# Nanobody mutations at the interface with a PIN domain-containing protein

The target was a PIN domain-containing protein from Planctomycetia.

Target sequence: MNWSLIDPGVIRTWIICETGSRWLAAVRRFGPEMFPTDLIPKVASARQDEILATLNLSEPSIVLREVRRDSLAAHCDSLARSTASDPQTLQIIACHQLTLREQWCLTPFPVAAMIQHPEELPRLTHMIHLHFARWTQSID

Starting nanobody, numbered sequentially along the chain: EVQLVESGGGLVQAGGSLRLFCAASGFVSDSDDVAWLRQAPGKRREWVALIAGDGYAQYADSVKDRFTISRDNAKNTVSLQMNSLKPEDTAIYFCARIDPRNRILWGQGTQVTVSS

Predicted starting complex, target first:
Amino acid sequence: MNWSLIDPGVIRTWIICETGSRWLAAVRRFGPEMFPTDLIPKVASARQDEILATLNLSEPSIVLREVRRDSLAAHCDSLARSTASDPQTLQIIACHQLTLREQWCLTPFPVAAMIQHPEELPRLTHMIHLHFARWTQSID
Amino acid sequence: EVQLVESGGGLVQAGGSLRLFCAASGFVSDSDDVAWLRQAPGKRREWVALIAGDGYAQYADSVKDRFTISRDNAKNTVSLQMNSLKPEDTAIYFCARIDPRNRILWGQGTQVTVSS
């Protein structure tokens, strides 16, 4: 296999963990205004149990997690492990019908945003640009 | 060993059309994303288009509405239809396959030259 990185830092990755494809479609729809620039904009889906394995790449990424009541505990466990091992990842939570008390369970983790509806994604554009710019400039 | 081979480049007058092809010489997954990038002399490589494993296509603003990316998974090929070509589209065009782990397989590139 002759796969390799020829030009490191060419990919800007979003990993979407959800039931269905609603958030994937939204990130694709709003992508032109959220993705910085001239690099490859990759959006990929992952199951909850695949997120950490996907984050083993040496590049900055965003993880958007749709959290439901029945997946809350699993996402908390995954966030605890991700925070400890990969500081180049920005975590965004898409709350699916979570009560305020359930949302509060996520606050101990360094998540960048908690949102309810896909239409809120454009609000995050500045934060997303800063995230990718910070890591790109540190290489230079 | 898998290799990507680009073809379809050449010289064309402004306003004309070209179709580029990217073919794999061995097994590649239908789940790979495939992108086209280009590099003009003295400039940085820039992204042009991407087609995801599920067929969703994305384009850079500079080529939107003029270029169309498509894939034929049975033939392990991806094509880029380039219409309404302008001199500023002159570049070496590279295809790239990106697996689910963000490993990249690059082609060697094909020259596109658009004359006025």

All structures and effects of mutations were computed, and none was measured in an experiment.

## The CDR loops around target Arg28, Trp3 and Ile11

The mutant Tyr56→Asp/Pro100→Asp was a far poorer predicted binder than the starting design. In CDR2, Tyr56 had rested against target Arg28, while Pro100 in CDR3 had only grazed target Lys42. The mutant could not be placed reliably on the target, so the effects of the new carboxylates could not be told apart, and the starting design was kept.

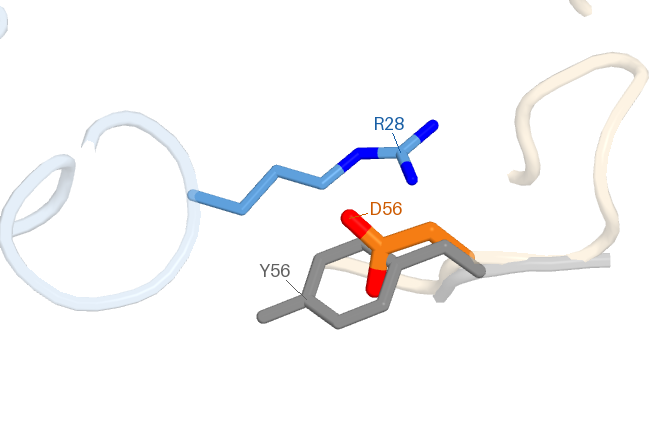
Tyr56→Asp beside target Arg28, overlaid on the earlier pose, with the old side chain in gray, the new one in orange and the target in blue. Only one of the repeated predictions is pictured each time, with dashes for its possible hydrogen bonds; the text goes by what most predictions agree on, which may be fewer bonds.

Tyr56→Arg/Asn102→Asp/Ile104→Leu also gave a much poorer predicted binder and was dropped. In CDR3, Asn102 had hydrogen-bonded to target Thr13, Lys42 and Glu59, and both it and Ile104 had packed against target Ile11. No dependable pose emerged. Charge repulsion was a plausible cause, since the mutations would put an arginine near target Arg28 and an aspartate near target Glu59.

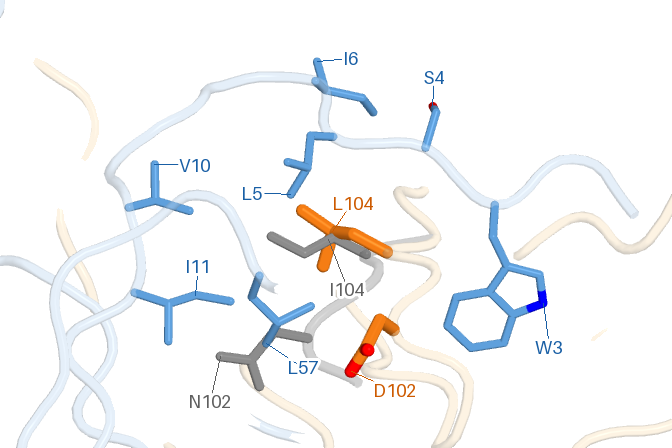
Asn102→Asp/Ile104→Leu overlaid on the earlier pose, with target Trp3, Ser4 and Ile11.

Tyr56→Phe/Tyr59→Phe produced a better predicted binder, which became the best design so far. Each mutation removed a hydroxyl from CDR2. Phe56 lay against target Arg28 as the tyrosine had, suggesting that the ring sufficed for this contact, and binder position 59 had no lasting contact with the target before or after. The contacts did not explain the gain.

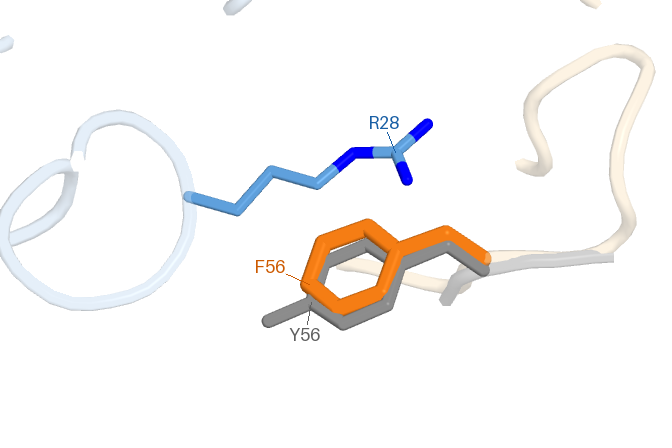
Tyr56→Phe beside target Arg28.

Adding Asp32→Tyr/Leu50→Ile/Ile98→Asn to that design made it a far poorer predicted binder. Ile98 in CDR3 had sat against target Ile11, Ile40 and Lys42, whereas Asp32 in CDR1 had merely brushed target Trp3, and Leu50 in CDR2 target Ile40 and Pro41. A polar amide probably suited the largely hydrophobic surroundings of position 98 badly, but the mutant had no reliable pose and this mutation was not tested alone.

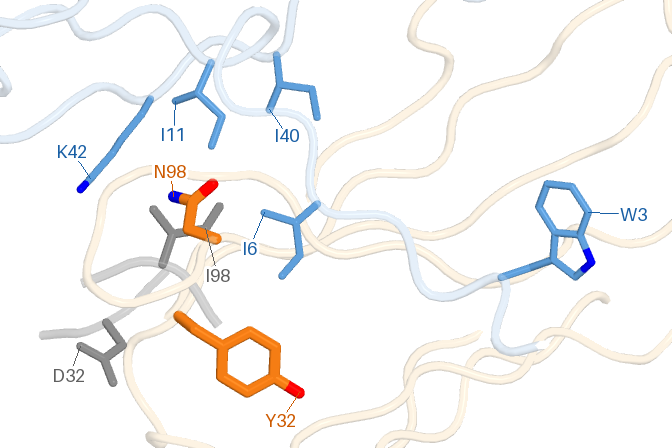
Ile98→Asn/Asp32→Tyr with target Trp3, Ile11, Ile40 and Lys42.

With Asp99→Gly/Leu105→Phe, the nanobody was a better predicted binder, and both CDR3 mutations were carried forward. The old side chains had each leaned on target Trp3. Afterwards, Gly99 only skimmed target Lys42, and Phe105 made no persistent contact. The pose shifted, however, and binder Asn102 gained packing against target Ile11, as did framework Trp106 against target Trp3. The benefit may therefore have been indirect, arising from how the loop settled.

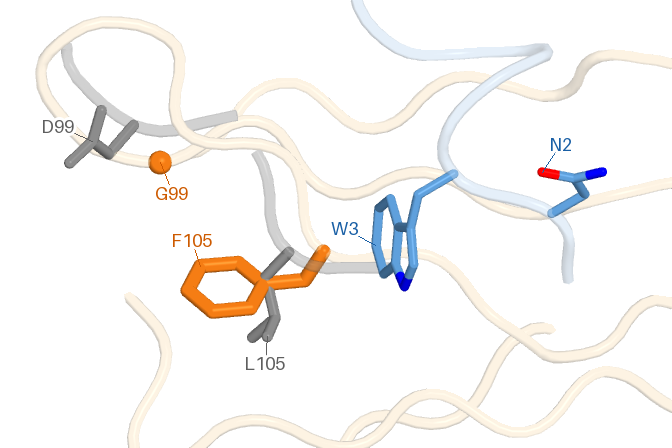
Leu105→Phe/Asp99→Gly with target Asn2 and Trp3.

Asp33→Lys/Gly99→Asp was a much poorer predicted binder than this new best design. Asp33 in CDR1 and Gly99 had both been in marginal contact with target Lys42, and the mutant found no convincing placement. Lys33 might have repelled that lysine, and restoring Asp99 might have undone some of the preceding gain.

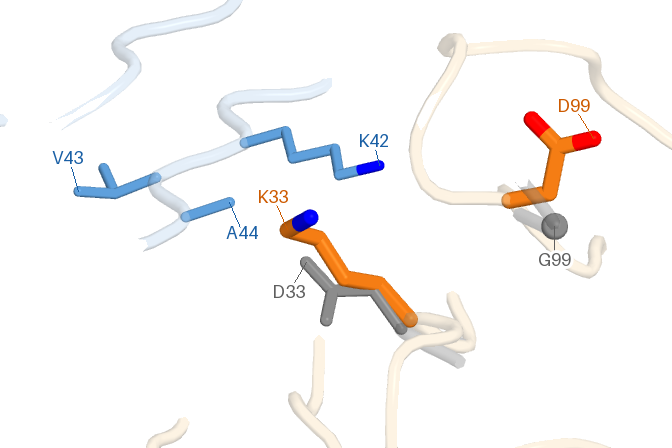
Asp33→Lys/Gly99→Asp overlaid on the earlier pose, with target Lys42, Val43 and Ala44.

## CDR3 and the target strands around Thr13

Phe56→Tyr/Asn102→Trp yielded a far poorer predicted binder. Tyr56 kept the packing on target Arg28 and added a hydrogen bond to its backbone. Trp102 spread over target Thr13, Lys42, Ala44, Thr54 and Asn56 and bonded to the Thr54 backbone, but gave up the asparagine's hydrogen bonds to Thr13, Lys42 and Glu59. Binder Asp33 gained a salt bridge with target Lys42, while binder Arg101 lost its backbone hydrogen bond to target Asn56. Broader contact apparently did not make up for well-matched polar bonds.

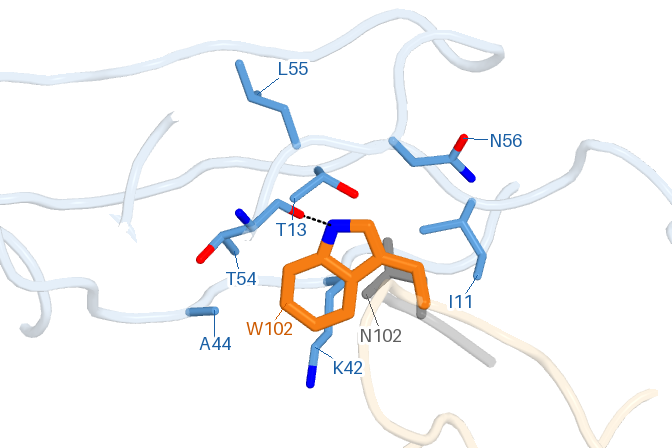
Asn102→Trp with target Thr13, Lys42, Ala44, Thr54 and Asn56.

A much poorer predicted binder also resulted from Ala52→Met/Asn102→Gln. Ala52 in CDR2 had been just within reach of target Arg28, where methionine would need more room. Glutamine retained the amide of Asn102, but its extra methylene may have carried that group out of register with target Thr13, Lys42 and Glu59. The modelled complex was too uncertain to check either idea.

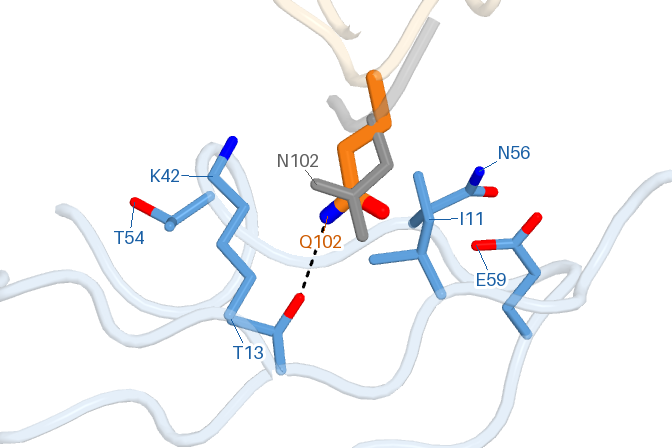
Asn102→Gln with target Ile11, Thr13, Lys42 and Glu59.

The mutant Phe56→Glu/Asn102→His was likewise a far poorer predicted binder, and its position on the target was unresolved. It lacked both the ring that had lain on target Arg28 and the amide that had bonded to target Thr13, Lys42 and Glu59. Histidine can donate and accept hydrogen bonds, but its bulkier ring may not have reproduced the geometry of asparagine.

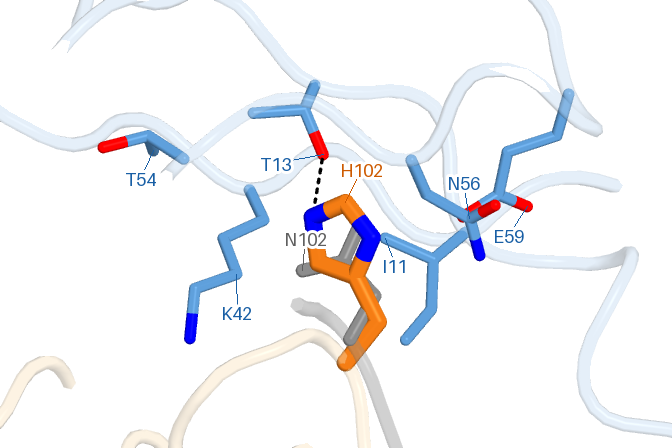
Asn102→His with target Ile11, Thr13, Lys42 and Glu59.

Asp33→Asn/Arg101→Tyr/Asn102→Leu made a much poorer predicted binder, for which no trustworthy pose was obtained. Arg101 in CDR3 had hydrogen-bonded to the backbone of target Ala53 and Leu55, and Asp33 had lightly touched target Lys42. Leucine is close to asparagine in size, but its side chain cannot form hydrogen bonds. Loss of polar contacts along CDR3 was thus a likely explanation, although no one mutation could be blamed.

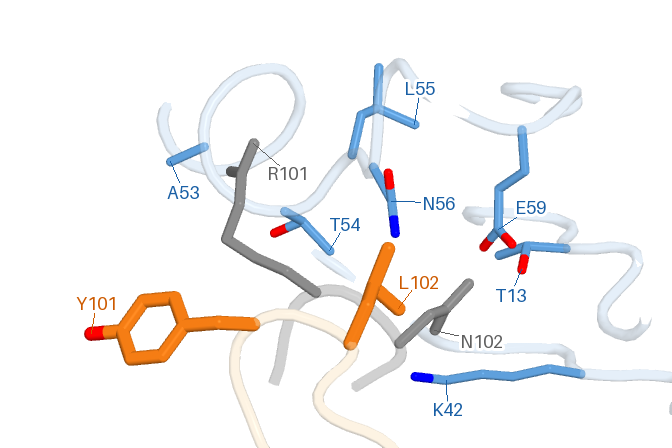
Asn102→Leu/Arg101→Tyr overlaid on the earlier pose, with target Thr13, Lys42, Ala53, Leu55 and Glu59.

Compared with the best design so far, Ala52→Ser/Asp54→Lys/Ile104→Glu was a far poorer predicted binder. Asp54 in CDR2 had formed a salt bridge with target Arg28, which Ala52 grazed, and Ile104 had rested on target Ile11. The mutant could not be positioned with confidence. Reversing the charge beside an arginine and setting a carboxylate against a hydrophobic side chain could each have contributed.

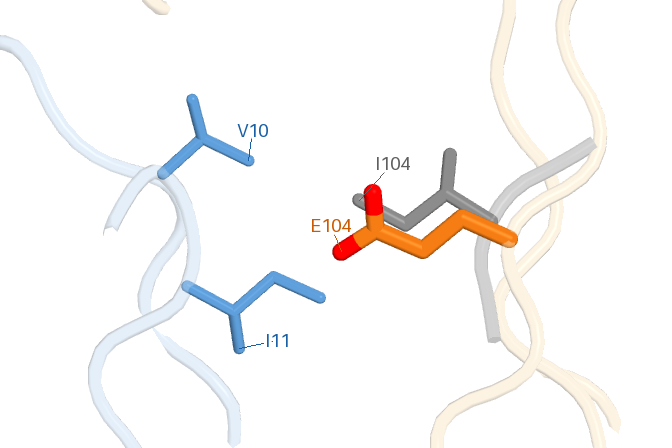
Ile104→Glu overlaid on the earlier pose, with target Val10 and Ile11.

Asp33→Gln/Asn102→Ser was a much poorer predicted binder too, leaving the best design so far unchanged. Ser102 still touched target Ile11 and bonded to Thr13, but no longer to Lys42 or Glu59, presumably because it was too short. Gln33 bonded to the backbone of target Pro41, binder Leu50 packed against that proline, and binder Trp47 bonded to the backbone of target Thr37 and Leu39. Against these gains, binder Ala35 and Ile98 lost their packing on target Ile40, as did binder Trp106 on target Trp3.

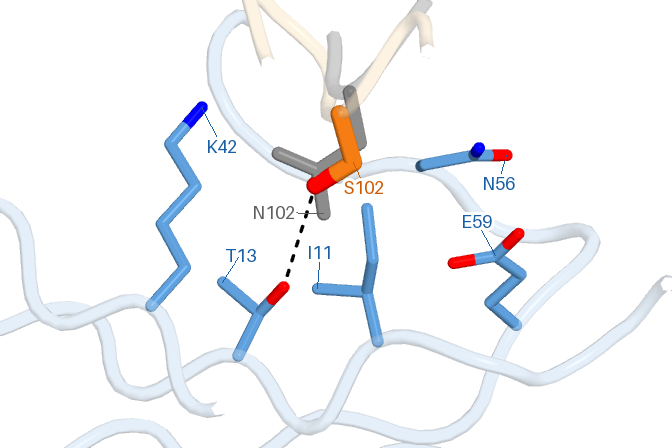
Asn102→Ser with target Ile11, Thr13, Lys42 and Glu59.

## CDR2 near target Pro41, and the flanks of CDR3

Phe56→Asp/Gln58→Tyr/Pro100→Ile gave a better predicted binder and became the best design so far. Asp56 stayed against target Arg28 and added a salt bridge with it. Gln58 in CDR2 had packed only on target Pro41, whereas Tyr58 lay against target Arg28, Pro41 and Val43 and hydrogen-bonded to the backbone of Pro41 and Val43. Binder position 100 had no stable contact before or after.

The pose also shifted. In the binder's framework, Arg44 gained a salt bridge with target Asp38, Arg45 bonded to that residue's backbone, and Trp47 met target Pro32, while in CDR3 Ile98 lost its packing on target Ile40 and Lys42. The new CDR2 contacts offered a plausible explanation, though the mutations were not separated. Asp56 had also appeared in the first mutant, which suggested that the loss there came from Asp100 or from the different surrounding sequence.

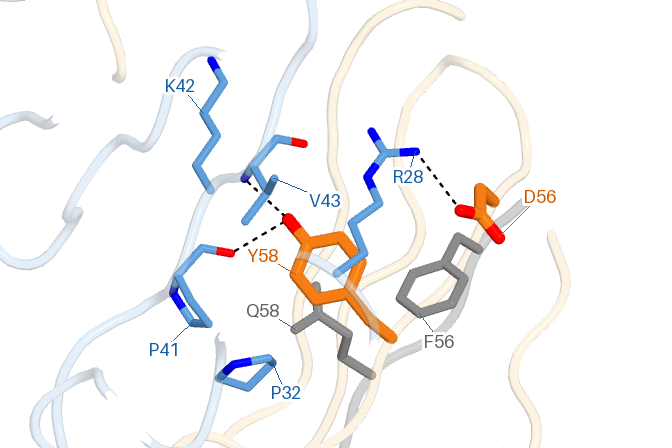
Gln58→Tyr/Phe56→Asp with target Arg28, Pro32, Pro41 and Val43.

On this new background, Ala35→Gly/Tyr58→Phe was a far poorer predicted binder and had no well-defined pose. Glycine removed the CDR1 methyl group that had touched target Ile40. Phenylalanine kept the ring at position 58 but lacked the hydroxyl for bonding to the backbone of target Pro41 and Val43. Either small deletion, or both, could have been responsible.

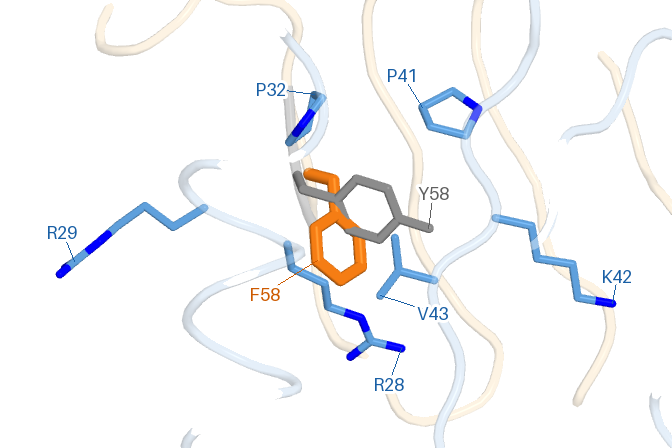
Tyr58→Phe overlaid on the earlier pose, with target Arg28, Pro41 and Val43.

Arg101→Thr/Ile104→Tyr also led to a much poorer predicted binder and was discarded. By this stage Arg101 only brushed target Asn56, while Ile104 still packed against target Ile11. A large aromatic ring may have fitted that spot less well than isoleucine, but without a credible pose a role for Thr101 could not be excluded.

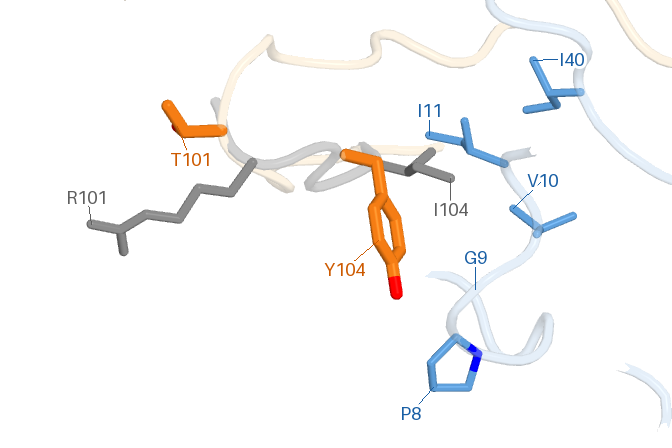
Ile104→Tyr/Arg101→Thr overlaid on the earlier pose, with target Val10, Ile11 and Ile40.

With Asp54→Gly/Tyr58→Ile, the design became a far poorer predicted binder. Gly54 lost the salt bridge to target Arg28. Ile58 still packed against target Arg28 and Pro41, but lost the contact with Val43 and the hydrogen bonds to the target backbone. Binder Arg45 no longer bonded to target Asp38, and binder Trp106 came away from target Ser4. Packing alone seemed insufficient in this part of CDR2.

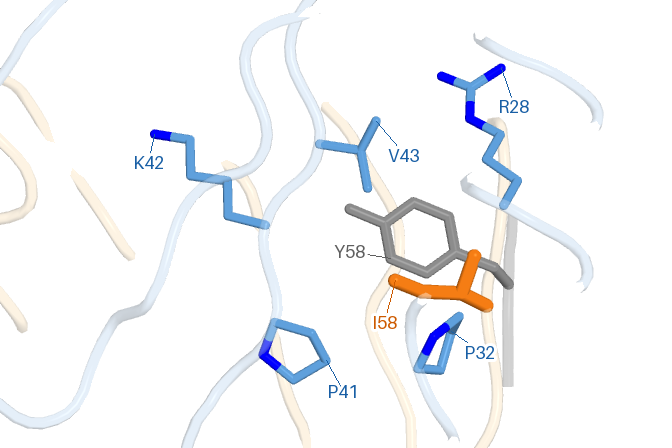
Tyr58→Ile with target Arg28, Pro41 and Val43.

Asp56→Tyr/Tyr58→Gln/Phe105→Leu, which restored the starting residues at these positions, was a poorer predicted binder and was not kept. Tyr56 rested on target Arg28 without a salt bridge, Gln58 bonded only to the backbone of target Pro41, and Leu105 grazed target Ser4. In the shifted pose, binder Ile98 regained target Ile40 and Lys42, and binder Arg101 bonded to the backbone of target Leu55. The framework contacts with target Asp38 and Pro32 disappeared, consistent with Asp56 and Tyr58 together having supported the previous pose.

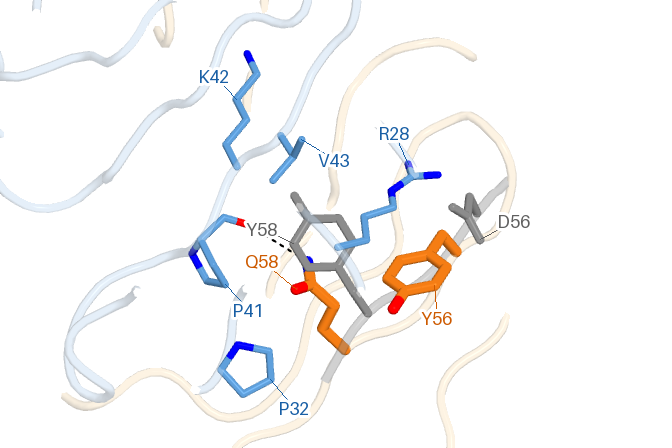
Tyr58→Gln/Asp56→Tyr with target Arg28, Pro32, Pro41 and Val43.

## The interface as a whole

The best design overall carried Tyr56→Asp/Gln58→Tyr/Tyr59→Phe/Asp99→Gly/Pro100→Ile/Leu105→Phe. It was a far better predicted binder than the starting nanobody, and its interface was modelled with confidence.

Final sequence: EVQLVESGGGLVQAGGSLRLFCAASGFVSDSDDVAWLRQAPGKRREWVALIAGDGDAYFADSVKDRFTISRDNAKNTVSLQMNSLKPEDTAIYFCARIGIRNRIFWGQGTQVTVSS

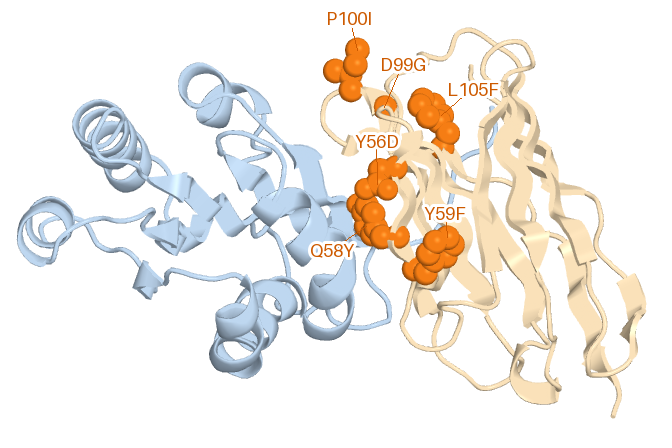
The final complex, with the target in pale blue, the binder in pale orange and side chains that differ from the start as orange spheres.

In CDR2, the predictions favored aspartates at positions 54 and 56 to pair with target Arg28, although aromatic residues were tolerated at 56. They also favored Tyr58, whose ring and hydroxyl combined packing with hydrogen bonds to the backbone of target Pro41 and Val43. In CDR3, they favored the compact amide of Asn102 among target Thr13, Lys42 and Glu59, with Ile98 and Ile104 against target Ile11. Binder Ala35, Leu37 and Trp47 supplied a hydrophobic surface for target Ile40, and binder Arg44 and Arg45 engaged target Asp38.

The predictions disfavored mutants that replaced Asn102 or Ile104, even with similar residues, or that removed Asp54 or Tyr58. They also argued against positive charges facing target Arg28 or Lys42, and against polar substitutes for the isoleucines on target Ile11. Because every mutant combined several mutations, these preferences were inferred from recurring patterns. Overall, the modelled target preferred closely matched polar groups beside aliphatic packing to added bulk alone.